# A minibinder at the N-terminal strand of a glucosamine/galactosamine-6-phosphate isomerase domain

The starting design is an 88-residue minibinder that lies along the N-terminal strand of its target, a glucosamine/galactosamine-6-phosphate isomerase domain-containing protein from Spirochaetota. All structures and binding outcomes here are computed predictions, and none comes from an experiment.

Target sequence: MLYIRAMKKLKIENPGDFIPLVASHIQLVAQVHAGPIRVGLPGGRGAVSVVQGLLACDPSVLERVELYLVDERLTGPTNRDTLLDVGLHEAIERGVFSESQLHIPHMAESFFPEGCELDLLYLGVGEDGHVASLFPGSYPELDAKDTGDTAYVTDSPKPPPERVTVTYRGFRRYAKKAQTYLLFFGEGKRLALERFLEAKENPSSLPCMFFPREWFPVDIVTDL

Starting binder sequence: MKLFINILEDDKELQEEAKKLAKRLEKAGIKVSGSPGRFTKEEFEKYLKIVEEAIKEKTEEEIEKKLIELLEKNGYVVQIYTEEDLKQ

Computed backbone of the complex, before any changes:
Amino acid sequence: MLYIRAMKKLKIENPGDFIPLVASHIQLVAQVHAGPIRVGLPGGRGAVSVVQGLLACDPSVLERVELYLVDERLTGPTNRDTLLDVGLHEAIERGVFSESQLHIPHMAESFFPEGCELDLLYLGVGEDGHVASLFPGSYPELDAKDTGDTAYVTDSPKPPPERVTVTYRGFRRYAKKAQTYLLFFGEGKRLALERFLEAKENPSSLPCMFFPREWFPVDIVTDL
Amino acid sequence: MKLFINILEDDKELQEEAKKLAKRLEKAGIKVSGSPGRFTKEEFEKYLKIVEEAIKEKTEEEIEKKLIELLEKNGYVVQIYTEEDLKQ
């Protein structure tokens, strides 16, 4: 038996071209239900389009948004500070966004509230195919039934080495219904995109393959 | 064959149309496995036309080949898994 998986691939010229699309995704969610609009997002440069797209939404939609950062560094420049720098600091000062709308992953308590379901999930894909801080070799251990929704990572191959990340188990539990965008931005991501498109690897060797293989709603965004 | 369909879960009219499509696919010998997701009406109607054209073929193998061809022609990325692939 064959399983056929279809995904849209959005080719953009520059990462900034994704900004209005992010705004449209969030405003579409606002049309289909009332209450919180829950958005998972990456840190780093992959976050720029997501934050700026969010800030382009109508204020009545923006006030409903709850941002869930999918990983965080324990030392050095934080993903939180990156999000602030690319637009959230100014938005908070102007009163159109609150710091309480930004949720940072941690180990001290449950990160996701009971019954949480993400509406949208944006994931930057690394050169090795990692998402969040789920590097090659982390599957299936960080998808085990006794694994928490978040995990401490001590041996990241990229600096800084210590991270807190949403796990495969956490994504499965809270983001299974989220419209998921895998972001392949820049020439350094070309090999990872090619490996993803070939679809011959499991998540242990190419972590971003977890989402299509686990039947998340997945689309691809790339400038390649 | 299993076909994955992303459906906008809060749109009752679109969900009803997706159920009708699933019944037609099962009648053609295609098992449908959907995930709740986000199709607009326009995106679903485009997808529906592709599927309806593919199921005009005579055999499951011909339907699969035509479906993949039409999806790719219309800008979809297609990934194909065997049951063995999914056990890894």

The binder holds the target strand from both edges. On one, binder V77, Q79 and Y81, in its second strand, form backbone hydrogen bonds with target M7, R5 and Y3. On the other, binder K2 and F4 pair with target L2 and I4. The side chains of binder V77, Q79 and Y81 also reach a neighbouring surface that includes target L197, A199, M209 and W215. Salt bridges join binder R38 to target D119 and binder E43 to target K8.

Each candidate carries binder mutations made on the template, the best design so far, and is compared with it.

## The paired strands and their flanks

Candidate 1, K2E/D10K/Q79F/Y81F, is predicted to be tolerated, with no clear gain, so the template stays. Binder F79 gives up the glutamine's hydrogen bond to the backbone of target F196 but spreads over target F196, L197, M209 and P212. Binder F81 loses side-chain contact with target Y3 and W215, and these gains and losses may offset each other. In the binder's N-terminal loop, E2 keeps its backbone pairing despite the reversed charge, and K10 additionally reaches target H33.

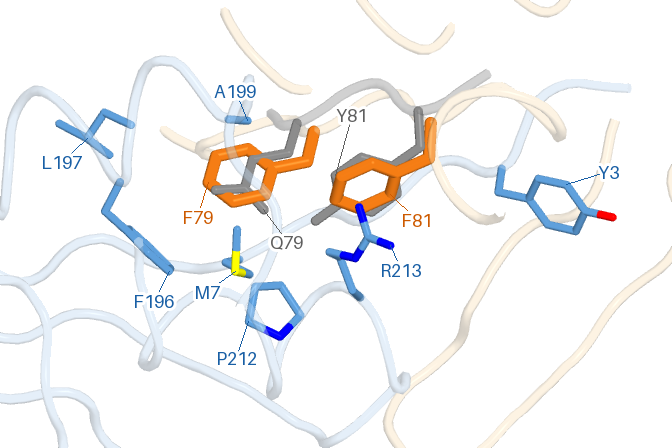
Q79F and Y81F among target Y3, M7, F196, L197, A199, P212 and R213, with old side chains in gray, new ones in orange and target residues in blue. Dashes in these pictures mark polar contacts in a single prediction; only those that persist from model to model count as bonds in the text.

With Y47E/L71M/D85E, candidate 2, the modelled interface deteriorates. Binder E85, in the fourth helix, gains a salt bridge to target K200, and M71 meets target A6 as the leucine did. However, binder E47 loses the tyrosine's faint contact with target A6, while binder N6 and L8 leave target P217 and V32. An exposed salt bridge competes with water and may be worth too little to compensate. The set is discarded.

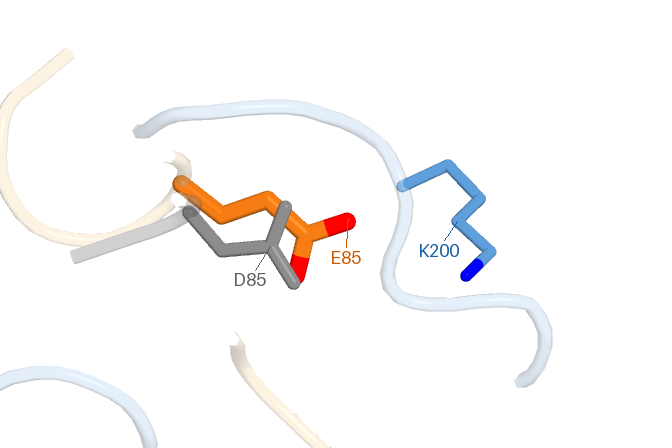
D85E beside target K200.

Computed binding is essentially unchanged for candidate 3, K2V/P36Q/Q79F, which is not retained. Binder V2 keeps the backbone bonds to target L2 and I4, and Q36 rests against target K177 as the proline did. Binder F79 again exchanges a hydrogen bond for wider hydrophobic contact, while its neighbour Y81 loses side-chain contact with target Y3 and R5. The phenylalanine seems to fit without offering a net benefit.

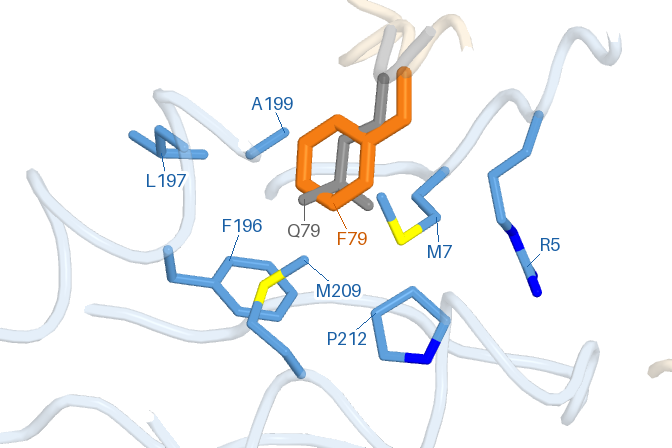
Q79F with target R5, M7, F196, L197, A199, M209 and P212.

Candidate 4, N6L/I80L/Y81E, is expected to be a weaker binder and is set aside. Binder E81 forms salt bridges with target R5 and R213, but no longer covers target Y3, M209 and W215 as the tyrosine did. Although arginines line this site, it may prefer a ring, which can lie against both their side chains and the nonpolar surface between them. The other mutations prevent a firm attribution: binder L6 loses target P217, whereas L80 adds contact with target I4.

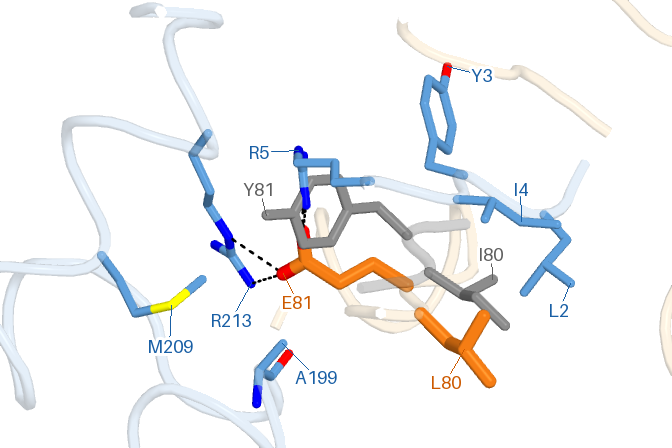
Y81E and I80L near target L2, Y3, I4, R5, A199, M209 and R213.

In candidate 5, L8A/I68L, the modelled interaction gets weaker, and neither mutation is kept. Binder A8 no longer reaches target V32, and L68, in the third helix, lacks the isoleucine's contact with target I4. These losses may contribute, but the smaller alanine and the differently branched leucine could also disturb the binder's own packing.

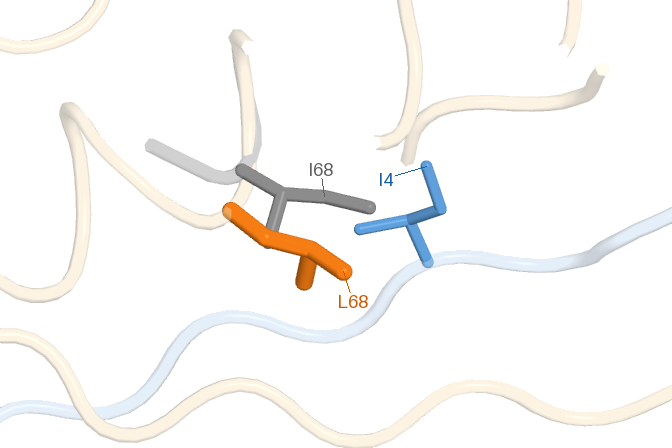
I68L next to target I4.

## The helices and loops around the strand

Candidate 6, L8F/F39Q/L71F/Y81F, is predicted to be advantageous and becomes the template. Binder F81 keeps the tyrosine's backbone bond and most of its partners, exchanging side-chain contact with target Y3 for target A199. Binder F71 stays against target A6, Q39 grazes target L28, and Y76 now reaches target M7. The contacts of binder positions 8 and 68 with target V32 and I4 disappear here too, so they are evidently dispensable in this setting. These small shifts do not clearly explain the gain, and no single mutation can be credited.

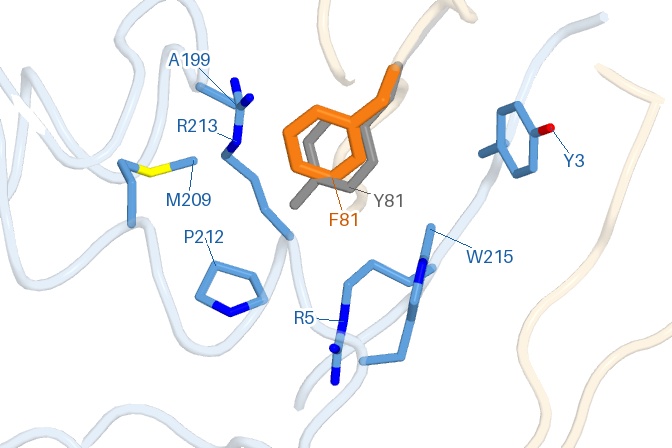
Y81F surrounded by target Y3, R5, A199, M209, P212, R213 and W215.

V77D/E83M/Q88W, candidate 7, is predicted to be severely damaging and is dropped. No reliable binding arrangement emerges, so only the old contacts can be read. In the template, binder V77 pairs with target M7 and lies against target K9 and L197, E83 meets target M1 and Y3, and Q88 bonds to target R213. Aspartate at 77 is a plausible cause, since it favors strands poorly and brings charge to a largely nonpolar site, but it is not tested alone.

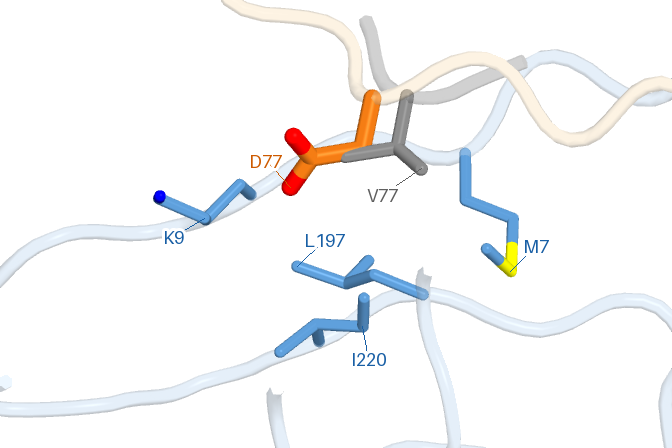
V77D with target M7, K9, L197 and I220.

For candidate 8, K2W/Y47R, the modelled interface neither improves nor deteriorates, and the template stands. Binder W2 adds contact with target M1, and R47, in the second helix, donates a hydrogen bond to the backbone of target A6. Lysine, glutamate, valine and tryptophan at binder position 2 all keep the same pairing, which suggests that its backbone matters more than its side chain.

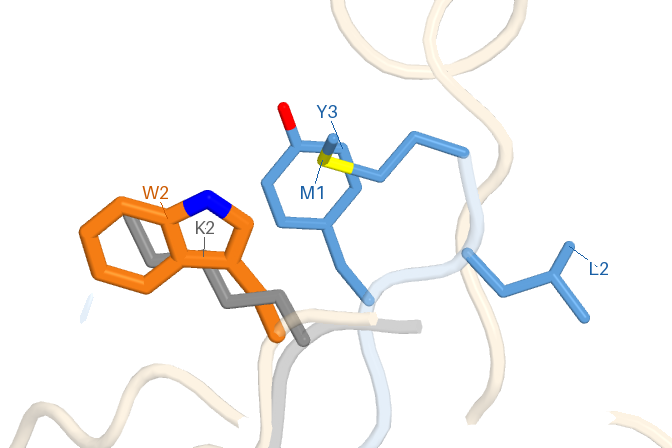
K2W alongside target M1, L2 and Y3.

## The target's N-terminal residues

Computed binding goes up with candidate 9, M1D/E16K, the new template. Neither new side chain holds on to the target, but the pose shifts. Binder M1 had rested on target I4; with D1 in its place, binder K2 releases target L2, Y3 and I4. Binder G29 and K31 now form backbone bonds with target L2, and binder I30 covers target I4. Removing the hydrophobic methionine may let the binder's first strand displace its N-terminal loop as the pairing partner, although K16, in the first helix, could also contribute.

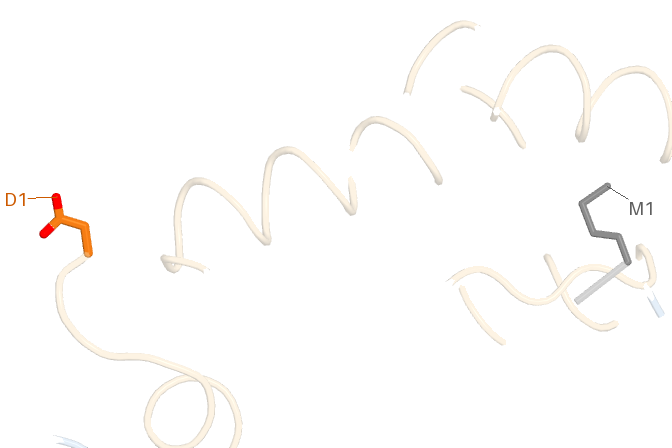
M1D, with the old binder laid onto the new pose and no target residue close enough to be drawn.

Candidate 10, V51I/G75D/D85E, leaves the modelled interaction about as strong as before and is not carried forward. Binder position 51 remains away from the target, and D75, in the loop before the second strand, only brushes target M7, K8 and K9. Binder E85 keeps its hydrogen bond to target R213, which runs through the binder backbone and so needs no particular side chain.

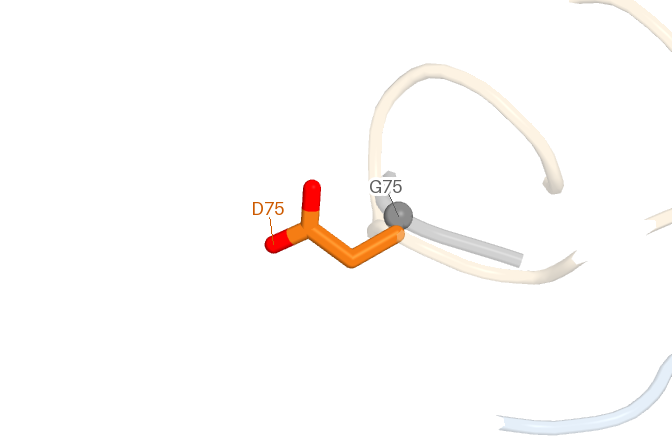
G75D, with no target residue near enough to be shown.

With D1M/E64K, candidate 11, computed binding goes down, and the template is kept. The earlier pairing returns: binder M1 settles on target I4, K2 bonds to target L2 and I4, and G29, I30 and K31 let go. Binder K64, in the third helix, adds target I4 to its contact with target L2. Because binder K16 is still present, the reversal points to position 1 as the likely control over the pairing, though K64 may share in the decline.

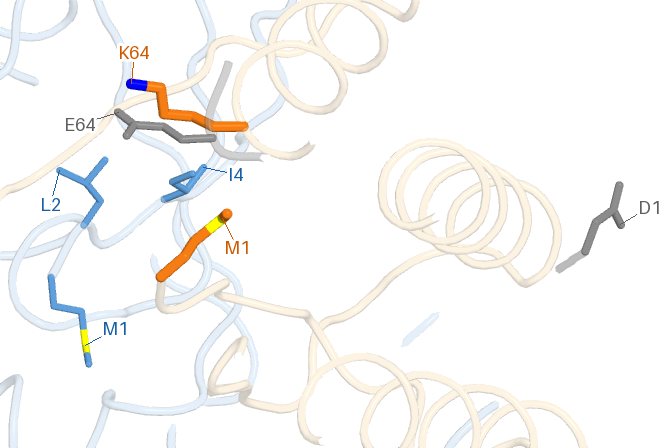
E64K and D1M near target M1, L2 and I4.

The modelled interface improves in candidate 12, L3E/V32I/E64T, which takes over as the template. Binder I32, in the first strand, sits firmly against target I4, which the valine only grazed. The shorter T64 eases away from target L2, while binder E60 reaches that residue and binder I80 gains target I4. Binder E3, like the leucine, makes no lasting contact. Closer packing around target L2 and I4 may outweigh the loss of a backbone bond between binder S33 and target A6, but the mutations' effects cannot be separated.

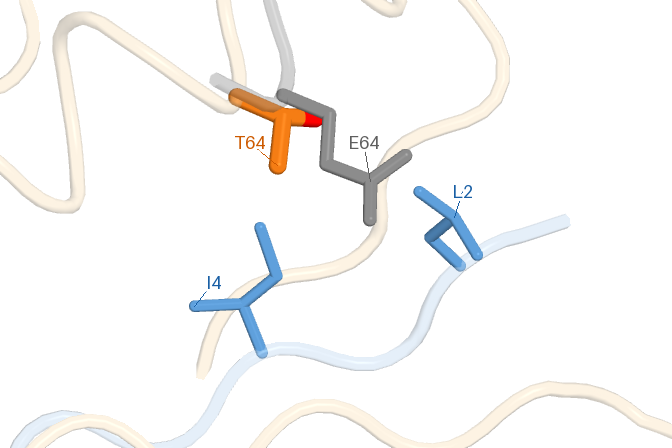
E64T beside target L2 and I4.

## The second strand and the loop at binder R38

Candidate 13, R38H/E60W/G75W/V77F, is expected to be a much weaker binder and is rejected, with no dependable placement on the target. In the template, binder R38 meets target V29 and Q179, E60 touches target L2, and G75 and V77 lie near target M7 and K9. Large rings at binder positions 60, 75 and 77 could crowd the strand. Both replacements of V77 accompany a sharp predicted loss, which suggests a site sensitive to size as well as charge, though neither is isolated.

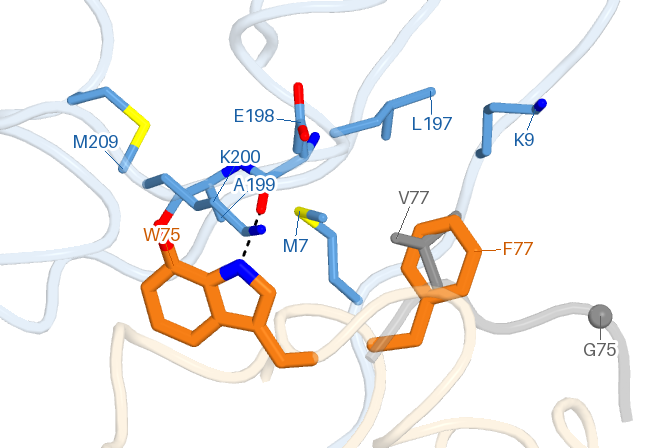
V77F and G75W with target M7, K9, L197, E198, A199, K200 and M209.

Candidate 14, I7K/Q39E/Q79E/L86I, is predicted to be damaging and is not adopted. Binder E79 keeps its strand pairing, but a carboxylate cannot donate the hydrogen bond to the backbone of target F196. Unlike phenylalanine, it offers no added hydrophobic contact in return. Binder K7 also loses target V32, I86 loses target R213 and I80 leaves target I4, while E39 remains peripheral, so the cost may be shared.

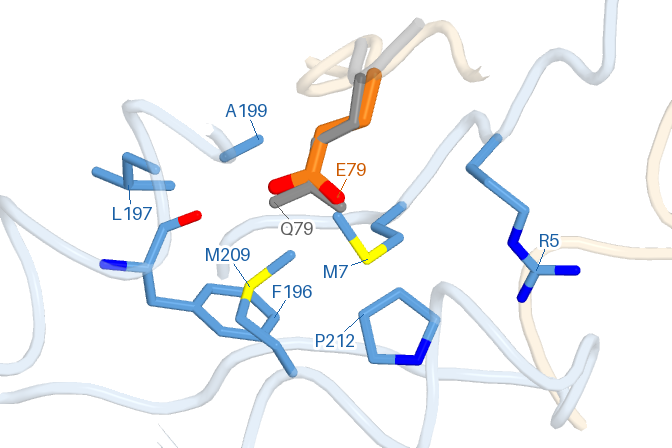
Q79E among target R5, M7, F196, L197, A199, M209 and P212.

I7L/F81Y, candidate 15, is predicted to be tolerated without improving on the template, which remains. Binder L7 loosens its contact with target V32. Binder Y81 loses target A199 but stays against target R5, M209 and R213. The hydroxyl appears to matter little, making Y81F an unlikely sole explanation for the gain in candidate 6.

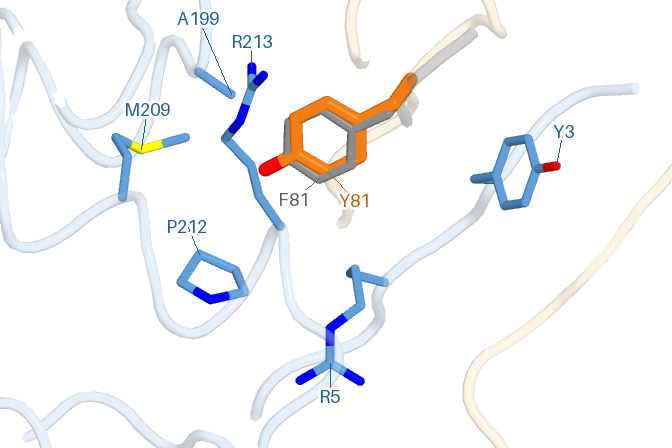
F81Y with target Y3, R5, A199, M209, P212 and R213.

## What the target wants from a binder

The best design is candidate 12, which differs from the start by M1D/L3E/L8F/E16K/V32I/F39Q/E64T/L71F/Y81F. It is expected to be a far stronger binder than the starting design, and its interface is modelled with confidence.

Final binder sequence: DKEFINIFEDDKELQKEAKKLAKRLEKAGIKISGSPGRQTKEEFEKYLKIVEEAIKEKTEEEITKKLIELFEKNGYVVQIFTEEDLKQ

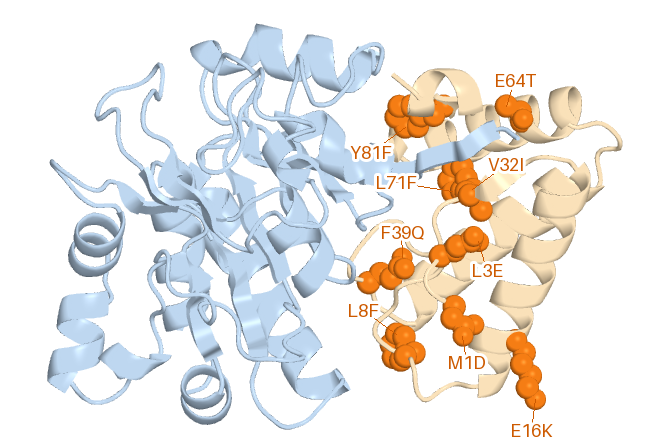
The whole final complex, with the target in pale blue, the binder in pale orange and the side chains that differ from the start as orange spheres.

The predictions favor backbone pairing along both edges of the target's N-terminal strand. Binder positions 77, 79 and 81 bond to target M7, R5 and Y3, while binder G29, K31 and S33 bond to target L2 and I4. Aspartate rather than methionine at binder position 1 accompanies this arrangement, apparently by keeping the N-terminal loop from competing.

Among binder side chains, the predictions favor isoleucines at 30, 32 and 80 around target I4, and aromatic rings at 71 and 76 over target A6. Position 77 appears to need a compact hydrophobic residue such as valine beside target L197. Position 79 accepts either glutamine, which bonds to the backbone of target F196, or phenylalanine, which covers the nearby nonpolar surface. Position 81 suits phenylalanine or tyrosine against target R5, M209 and R213.

Acidic residues at binder positions 77, 79 and 81 and bulky rings at 75 and 77 are best avoided, although each was tried only alongside other mutations. Added salt bridges bring no evident predicted benefit when strand-side packing is lost with them.